# Shaping a minibinder for an HxlR-type helix-turn-helix protein

An arginine, long and positively charged, sits beside a stretch of hydrophobic helix on our target, an HTH hxlR-type domain-containing protein from Alphaproteobacteria. A 63-residue minibinder is modelled against this site. Every structure and binding outcome here comes from computation, and none from a laboratory measurement.

Target sequence: MEVSPALTDPTNPMHADCPGRDVFKLITGRWTLLILWSLKSGTLRFFQIRDQVEGVSERVLSSALKDLCRHGLISRHVEPSVPPKVSYSLTPCGAGLLDVMGQITGWIASELDTIEAAKRRYDES

Starting binder: GFAHIEFTEEEDARFIYFFALLQRGDLERARAAVRKVKNPDLKRYMARFARKHFGVDDFDAEV

A model of the two together, with the target as the first chain:
Amino acid sequence: MEVSPALTDPTNPMHADCPGRDVFKLITGRWTLLILWSLKSGTLRFFQIRDQVEGVSERVLSSALKDLCRHGLISRHVEPSVPPKVSYSLTPCGAGLLDVMGQITGWIASELDTIEAAKRRYDES
Amino acid sequence: GFAHIEFTEEEDARFIYFFALLQRGDLERARAAVRKVKNPDLKRYMARFARKHFGVDDFDAEV
């Protein structure tokens, strides 16, 4: 197994030393959530994802899809038609992440009023 | 459509909260969430998103 220099660089403690940090950055991004969510119903082409994830530039979407593929969260498929058709689908890992993200956002939706009330009480004490 | 939209981290968090409320069907809290947003571009995005993906047009008056 070969360790990337970026992962072991002692001068880059924020980005290279923690593989889990890369995953954490992914799960806190709006684009990750919306892209994974768009794929919950099945396999989509690039333009279909773009249409569902409104407001994302093609450059940002292309980069996000590459990153999600690189992390094994989605699969890129090439149909050997003329011209070739490229599409994307969730992997089991990606579907699991979408479920976890849904649980986190659901918890926030249910508890935010309680949390905000607690913060106000603390700030007033 | 195809316009690039950039929101701050706080604005993204407000959208994600709104999205979670829509998934639960909690339209009253979703409406309140839109009202608390200051950025009119985010309000319009939220209303359009709800209409497109959840079939709900309750938020057009909040924009």

Each step makes one or more substitutions in the current lead, the best design so far, and compares the variant with it. The starting binder is the first lead.

## 1. Leu21Thr and Lys52Tyr

What are Leu21Thr and Lys52Tyr likely to do to binding?

Prediction: Likely diminish it. In the lead, Leu21 on the binder's first helix rests against target Ala109, and Lys52 on its third helix hydrogen-bonds to the backbone of target Asp51. The variant cannot be placed reliably on the target. Either the smaller, polar threonine or the bulky, uncharged tyrosine could be responsible, and both are dropped.

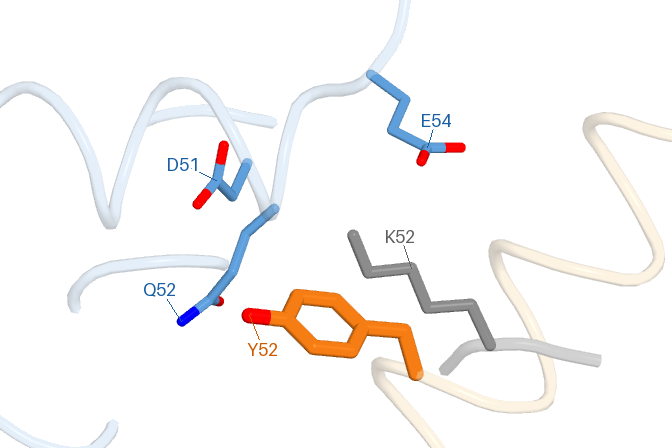
Lys52Tyr near target Asp51, Gln52 and Glu54, with the old side chain gray, the new one orange and the target's residues blue. The close-ups each come from a single predicted structure, whose polar contacts are dashed; the description keeps to bonds found in a majority of the models.

## 2. Ala3Thr and Arg29Ile

Is this binder improved by Ala3Thr and Arg29Ile?

Prediction: It appears not; little changes. Position 3, in the binder's opening loop, only grazes the target with either residue. Arg29, on the second helix, forms a salt bridge with target Asp113 and a hydrogen bond to the backbone of target Ala109, whereas isoleucine makes no lasting contact. Those bonds seem dispensable in this variant. The lead stays.

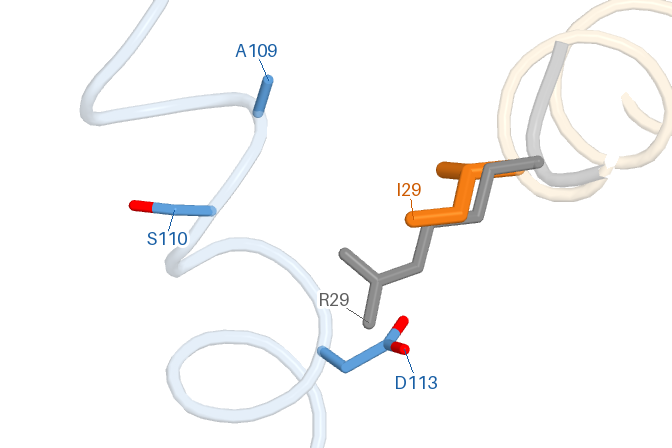
Arg29Ile with target Ala109, Ser110 and Asp113.

## 3. Tyr17Phe and Phe49Asn

Does the variant with Tyr17Phe and Phe49Asn bind the target more tightly than the current lead?

Prediction: Yes, it binds more tightly. On the binder's first helix, Phe17 keeps tyrosine's contacts with target Ile108, Ala109 and Leu112, a hydrophobic patch that may have no use for a hydroxyl. On the third helix, Asn49 gives up phenylalanine's packing against target Leu34 and Trp37.

Meanwhile binder Phe19 reaches target Leu34, and binder Ile5 and Ile16 engage target Arg30, although binder Arg48 stops leaning on target Glu54. The binder may be settling differently, but the credit cannot be divided. Both substitutions are kept.

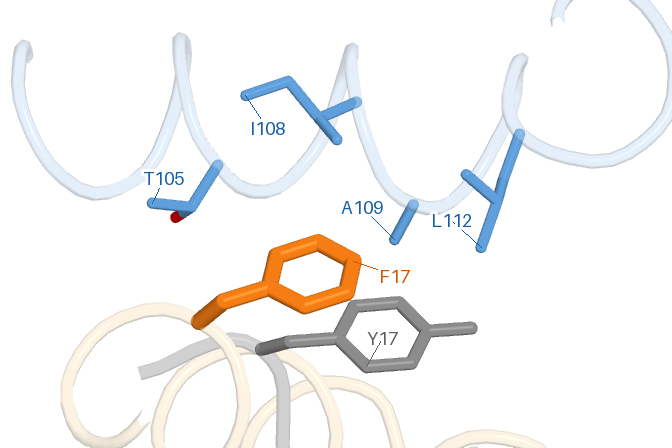
Tyr17Phe with target Thr105, Ile108, Ala109 and Leu112.

## 4. Phe2Lys and Tyr45Lys

How are Phe2Lys and Tyr45Lys likely to affect binding?

Prediction: They likely diminish it greatly. Phe2, in the binder's opening loop, merely brushes target Gly55. Tyr45, on the third helix, lies against target Arg30 and Glu54, hydrogen-bonding to the former and to the latter's backbone. The variant has no dependable bound arrangement. Replacing that ring with a positive charge beside Arg30 is the more plausible cause, though it is not tested alone. Neither substitution is kept.

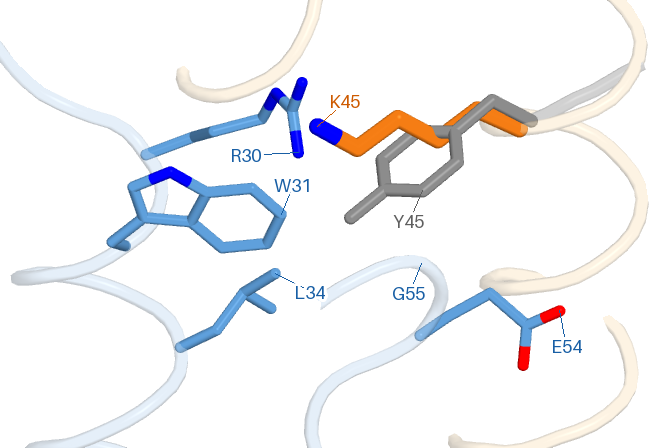
Tyr45Lys, laid onto the earlier design's pose, with target Arg30, Trp31, Leu34, Glu54 and Gly55.

## 5. Asp12Lys and Lys52Asn

Do Asp12Lys and Lys52Asn improve this binder?

Prediction: It appears not; binding worsens sharply. Asp12, on the binder's first helix, forms a salt bridge with target Arg30. Binder Lys52 now pairs with target Glu54 and also contacts target Asp51 and Gln52. The substitutions reverse one charge and remove the other, which may explain why no convincing complex emerges. The lead is unchanged.

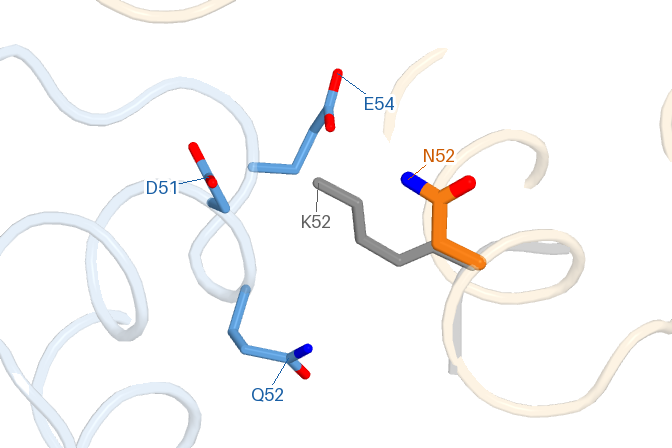
Lys52Asn, laid onto the earlier design's pose, with target Asp51, Gln52 and Glu54.

## 6. Asp12Ile

Does the Asp12Ile variant hold the target more tightly than the current lead?

Prediction: No; binding is far weaker. Isoleucine cannot reproduce aspartate's salt bridge with target Arg30, and the binder's placement becomes uncertain. This substitution stands alone, so it shows that position 12 matters in the model. Since isoleucine is uncharged, losing aspartate seems to be enough, without any added repulsion. Asp12 stays.

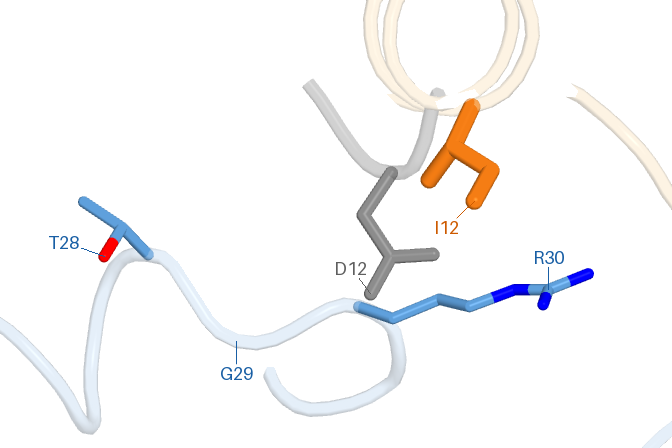
Asp12Ile with target Thr28, Gly29 and Arg30.

## 7. Asp12Ser and Phe15Gln

What are Asp12Ser and Phe15Gln likely to do to binding?

Prediction: Likely reduce it severely. Binder Phe15, a helical turn from Asp12, presses against target Arg30 and Leu34. Serine lacks aspartate's charge, glutamine lacks the aromatic face, and the variant finds no trustworthy fit. Losing Asp12 could account for this by itself, so the step says little about Phe15. Both are discarded.

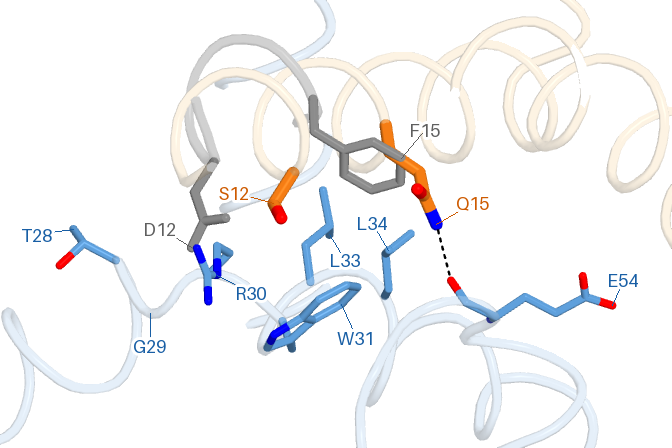
Phe15Gln and Asp12Ser with target Thr28, Gly29, Arg30, Trp31, Leu33, Leu34 and Glu54.

## 8. Gln23Glu and His53Tyr

Is this binder improved by Gln23Glu and His53Tyr?

Prediction: It appears so. On the binder's third helix, Tyr53 retains histidine's contact with target Trp37 and its hydrogen bond to the backbone of target Gln52, while trading packing against Gln52 for target Leu34. Binder Lys52 also gains a bond to that backbone.

On the first helix, Glu23 touches Trp37 more lightly than glutamine does and just reaches target Lys40. The larger ring may cover the hydrophobic surface better, and the acid may suit the nearby lysine, but neither is isolated. Both enter the lead.

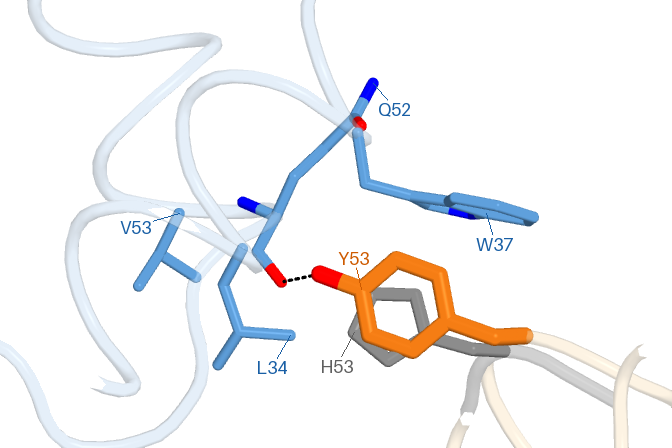
His53Tyr with target Leu34, Trp37, Gln52 and Val53.

## 9. Arg29Leu

Does the Arg29Leu variant bind more tightly than the current lead?

Prediction: No; binding is weaker. Leucine forfeits arginine's bonds to target Ala109 and Asp113 and only skims Ala109 and Leu112. Binder Ile16 also loses touch with target Thr28 and Gly29. Yet isoleucine drops the same bonds without evident cost in step 2, in an earlier lead and alongside another substitution, so those bonds alone do not explain the result. Arg29 stays.

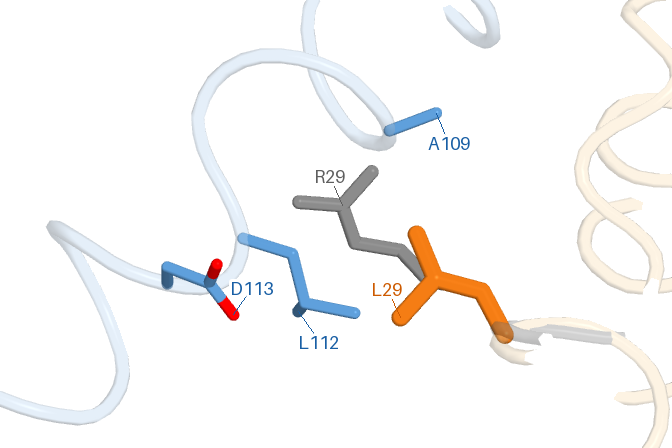
Arg29Leu with target Ala109, Leu112 and Asp113.

## 10. Arg29Lys

What is Arg29Lys likely to do to binding?

Prediction: Likely very little. Lysine keeps the positive charge and the hydrogen bond to the backbone of target Ala109, but loses the salt bridge with target Asp113. As in step 2, that bridge appears optional. With nothing gained, the lead retains arginine.

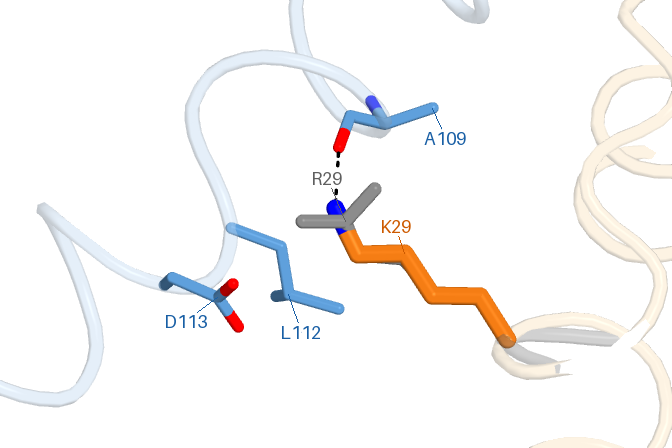
Arg29Lys with target Ala109, Leu112 and Asp113.

## 11. Phe15Tyr and Leu21Arg

Do Phe15Tyr and Leu21Arg make this a better binder?

Prediction: It appears not; binding deteriorates badly. In the lead's first helix, Phe15 lies against target Arg30 and Leu34, while Leu21 now only grazes target Ala109. The variant's position on the target is unresolved. The added hydroxyl might not fit, or arginine might disturb a spot suited to leucine. Neither is carried forward.

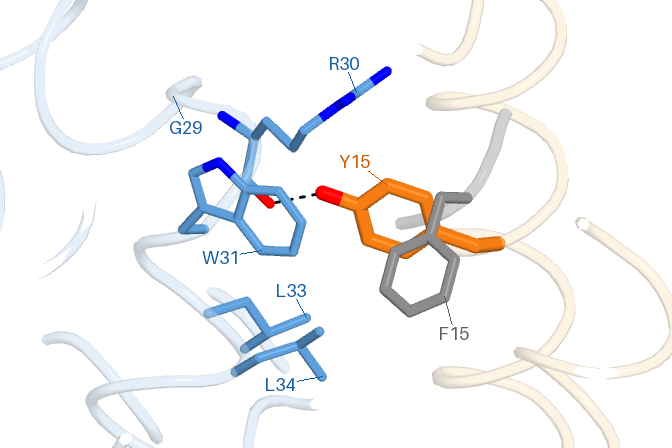
Phe15Tyr with target Gly29, Arg30, Trp31, Leu33 and Leu34.

## 12. Ala3Glu, His4Gly and Arg48Ser

Does the variant with Ala3Glu, His4Gly and Arg48Ser bind more tightly than the current lead?

Prediction: Yes, binding is tighter. In the binder's opening loop, Glu3 forms a salt bridge with target Arg50, which alanine cannot do. Gly4 gives up histidine's contact with target Val60 and may let the loop bend more freely.

On the third helix, Ser48 replaces arginine's salt bridge to target Glu54 with a hydrogen bond, and binder Lys52 loses its bridge to Glu54 too. The new pairing with Arg50 is an appealing explanation, though all three substitutions arrive together. All are kept.

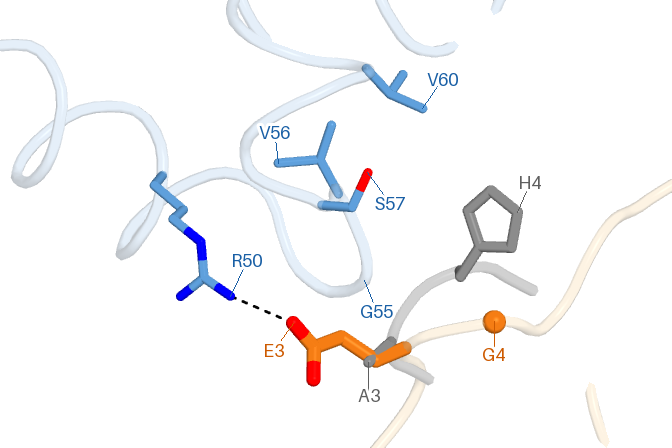
His4Gly and Ala3Glu with target Arg50, Gly55, Val56, Ser57 and Val60.

## 13. Arg29Lys, Ser48Asn and Asn49Phe

How are Arg29Lys, Ser48Asn and Asn49Phe likely to affect binding?

Prediction: They likely diminish it. In the lead, binder Ser48 and Asn49 both hydrogen-bond to target Glu54. In the variant, Asn48 hardly reaches it, and Phe49 returns to target Leu34 and Trp37. Binder Lys52 exchanges its bonds to the backbone of target Asp51 and Gln52 for a salt bridge with Glu54.

Lys29 again lacks the bridge to target Asp113, but it is neutral alone in step 10, so suspicion falls on positions 48 and 49. The lead stays.

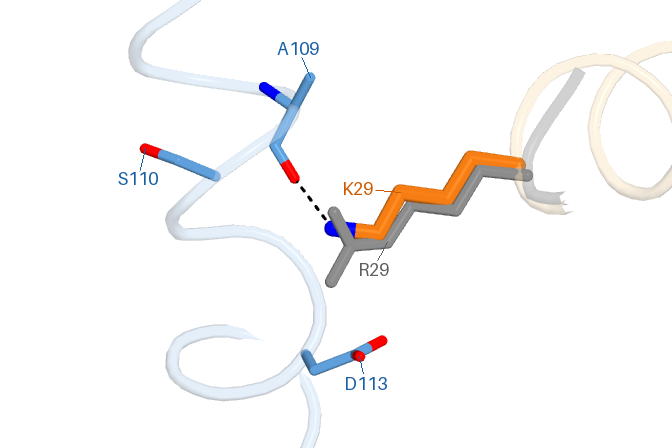
Arg29Lys with target Ala109, Ser110 and Asp113.

## 14. Glu3Leu and Ile5Glu

Is this binder improved by Glu3Leu and Ile5Glu?

Prediction: It appears not; binding becomes much worse. Leucine removes the opening loop's salt bridge with target Arg50, while glutamate puts a charge where Ile5 lightly touches target Arg30. No reliable complex results. Earlier leads manage with alanine at position 3, so the missing bridge is probably not the whole explanation. Both are rejected.

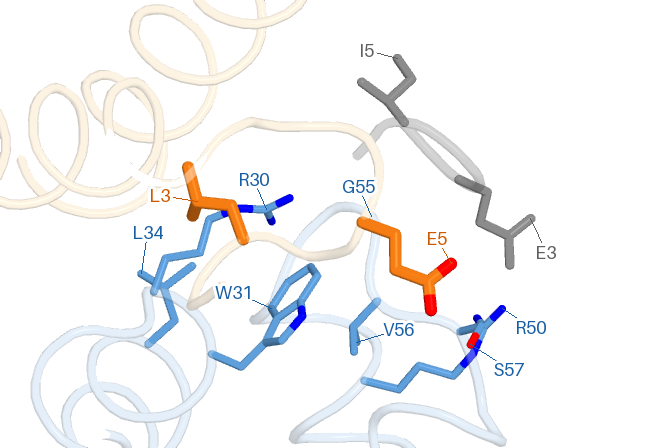
Glu3Leu and Ile5Glu, laid onto the earlier design's pose, with target Arg30, Trp31, Leu34, Arg50, Gly55, Val56 and Ser57.

## 15. Phe7Gln and Glu23Leu

Does the variant with Phe7Gln and Glu23Leu bind more tightly than the current lead?

Prediction: No; binding is much weaker. Phe7, in the binder's opening loop, sits against target Arg30, and binder Glu23 against target Trp37. The variant cannot be docked with confidence. An aromatic ring is a good partner for arginine, so losing Phe7 may matter, but Leu23 could also contribute. Neither is retained.

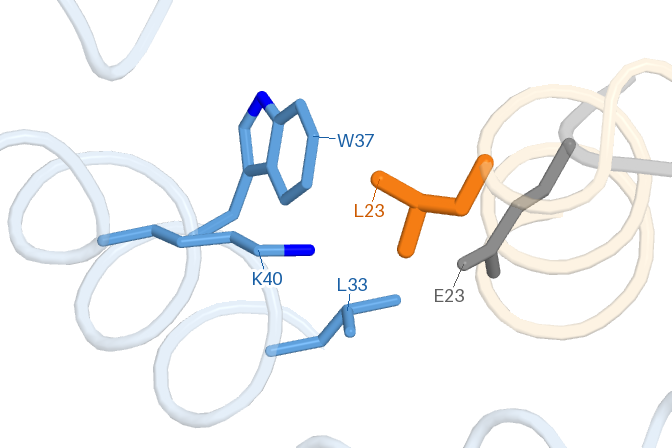
Glu23Leu with target Leu33, Trp37 and Lys40.

## 16. Ala32Arg

What is Ala32Arg likely to do to binding?

Prediction: Likely nothing of note. Ala32, on the binder's second helix, has no persistent contact with the target, and arginine adds a salt bridge with target Asp113. The bridge brings no evident benefit, perhaps because water competes well for both charges. Alanine stays.

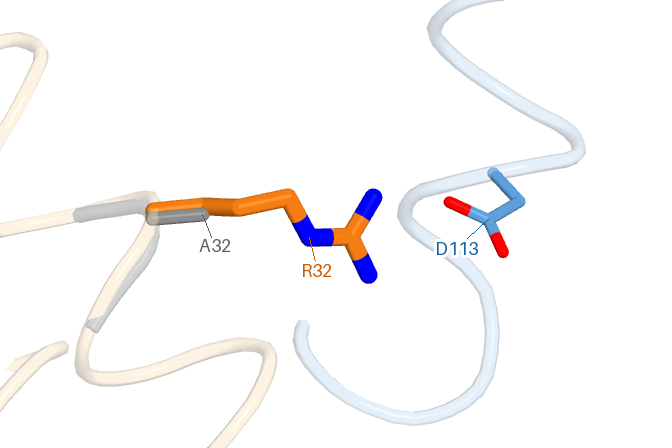
Ala32Arg with target Asp113.

## 17. Ala20Gly

Is this binder improved by Ala20Gly?

Prediction: It appears so. Ala20, on the binder's first helix, rests against target Thr105, which glycine scarcely touches. Binder Phe17 now meets Thr105, binder Arg29 settles against target Ala109, and binder Asp12 adds a hydrogen bond to the backbone of target Arg30. Glycine usually destabilizes helices, but removing the methyl group may let this one sit closer. The substitution is kept.

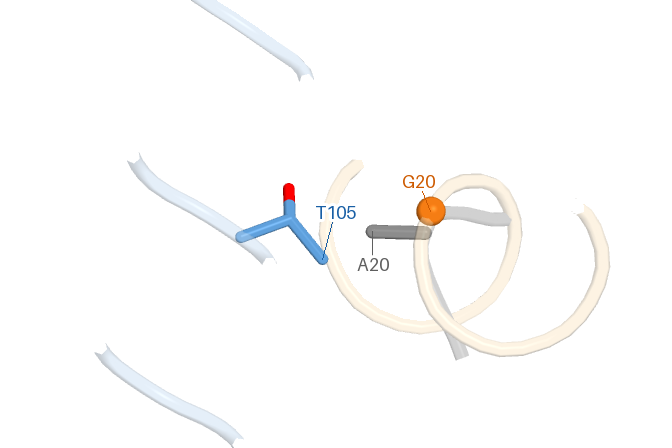
Ala20Gly with target Thr105.

## The resulting design

The best design overall comes from step 17 and carries Ala3Glu, His4Gly, Tyr17Phe, Ala20Gly, Gln23Glu, Arg48Ser, Phe49Asn and His53Tyr. It is predicted to bind far better than the starting binder, with a confidently modelled interface.

Final binder: GFEGIEFTEEEDARFIFFFGLLERGDLERARAAVRKVKNPDLKRYMASNARKYFGVDDFDAEV

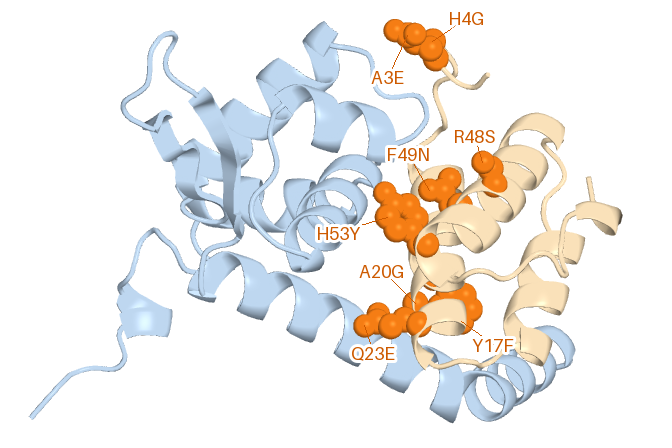
The whole final complex, with the target pale blue, the binder pale orange and the side chains that differ from the start as orange spheres.

## What does this target want from a binder?

Above all, the predictions favor aspartate at binder position 12, paired with target Arg30. Binder Phe7, Phe15, Ile16 and Tyr45 surround that arginine with aromatic and hydrophobic side chains.

Target Leu33, Leu34 and Trp37 appear to suit aromatic cover, supplied by binder Phe19, Tyr53 and Phe54. Near target Thr105 and Ile108, the predictions favor phenylalanine at binder position 17 and glycine at 20. They also lean toward small polar residues at binder positions 48 and 49 near target Glu54, lysine at 52, and glutamate at 3 facing target Arg50. Apart from Asp12 and Gly20, these preferences rest on combined substitutions or modelled contacts.

The predictions argue against replacing binder Asp12, putting leucine at position 29, or disturbing the aromatic residues around target Arg30. They offer little reason to pursue salt bridges with target Asp113.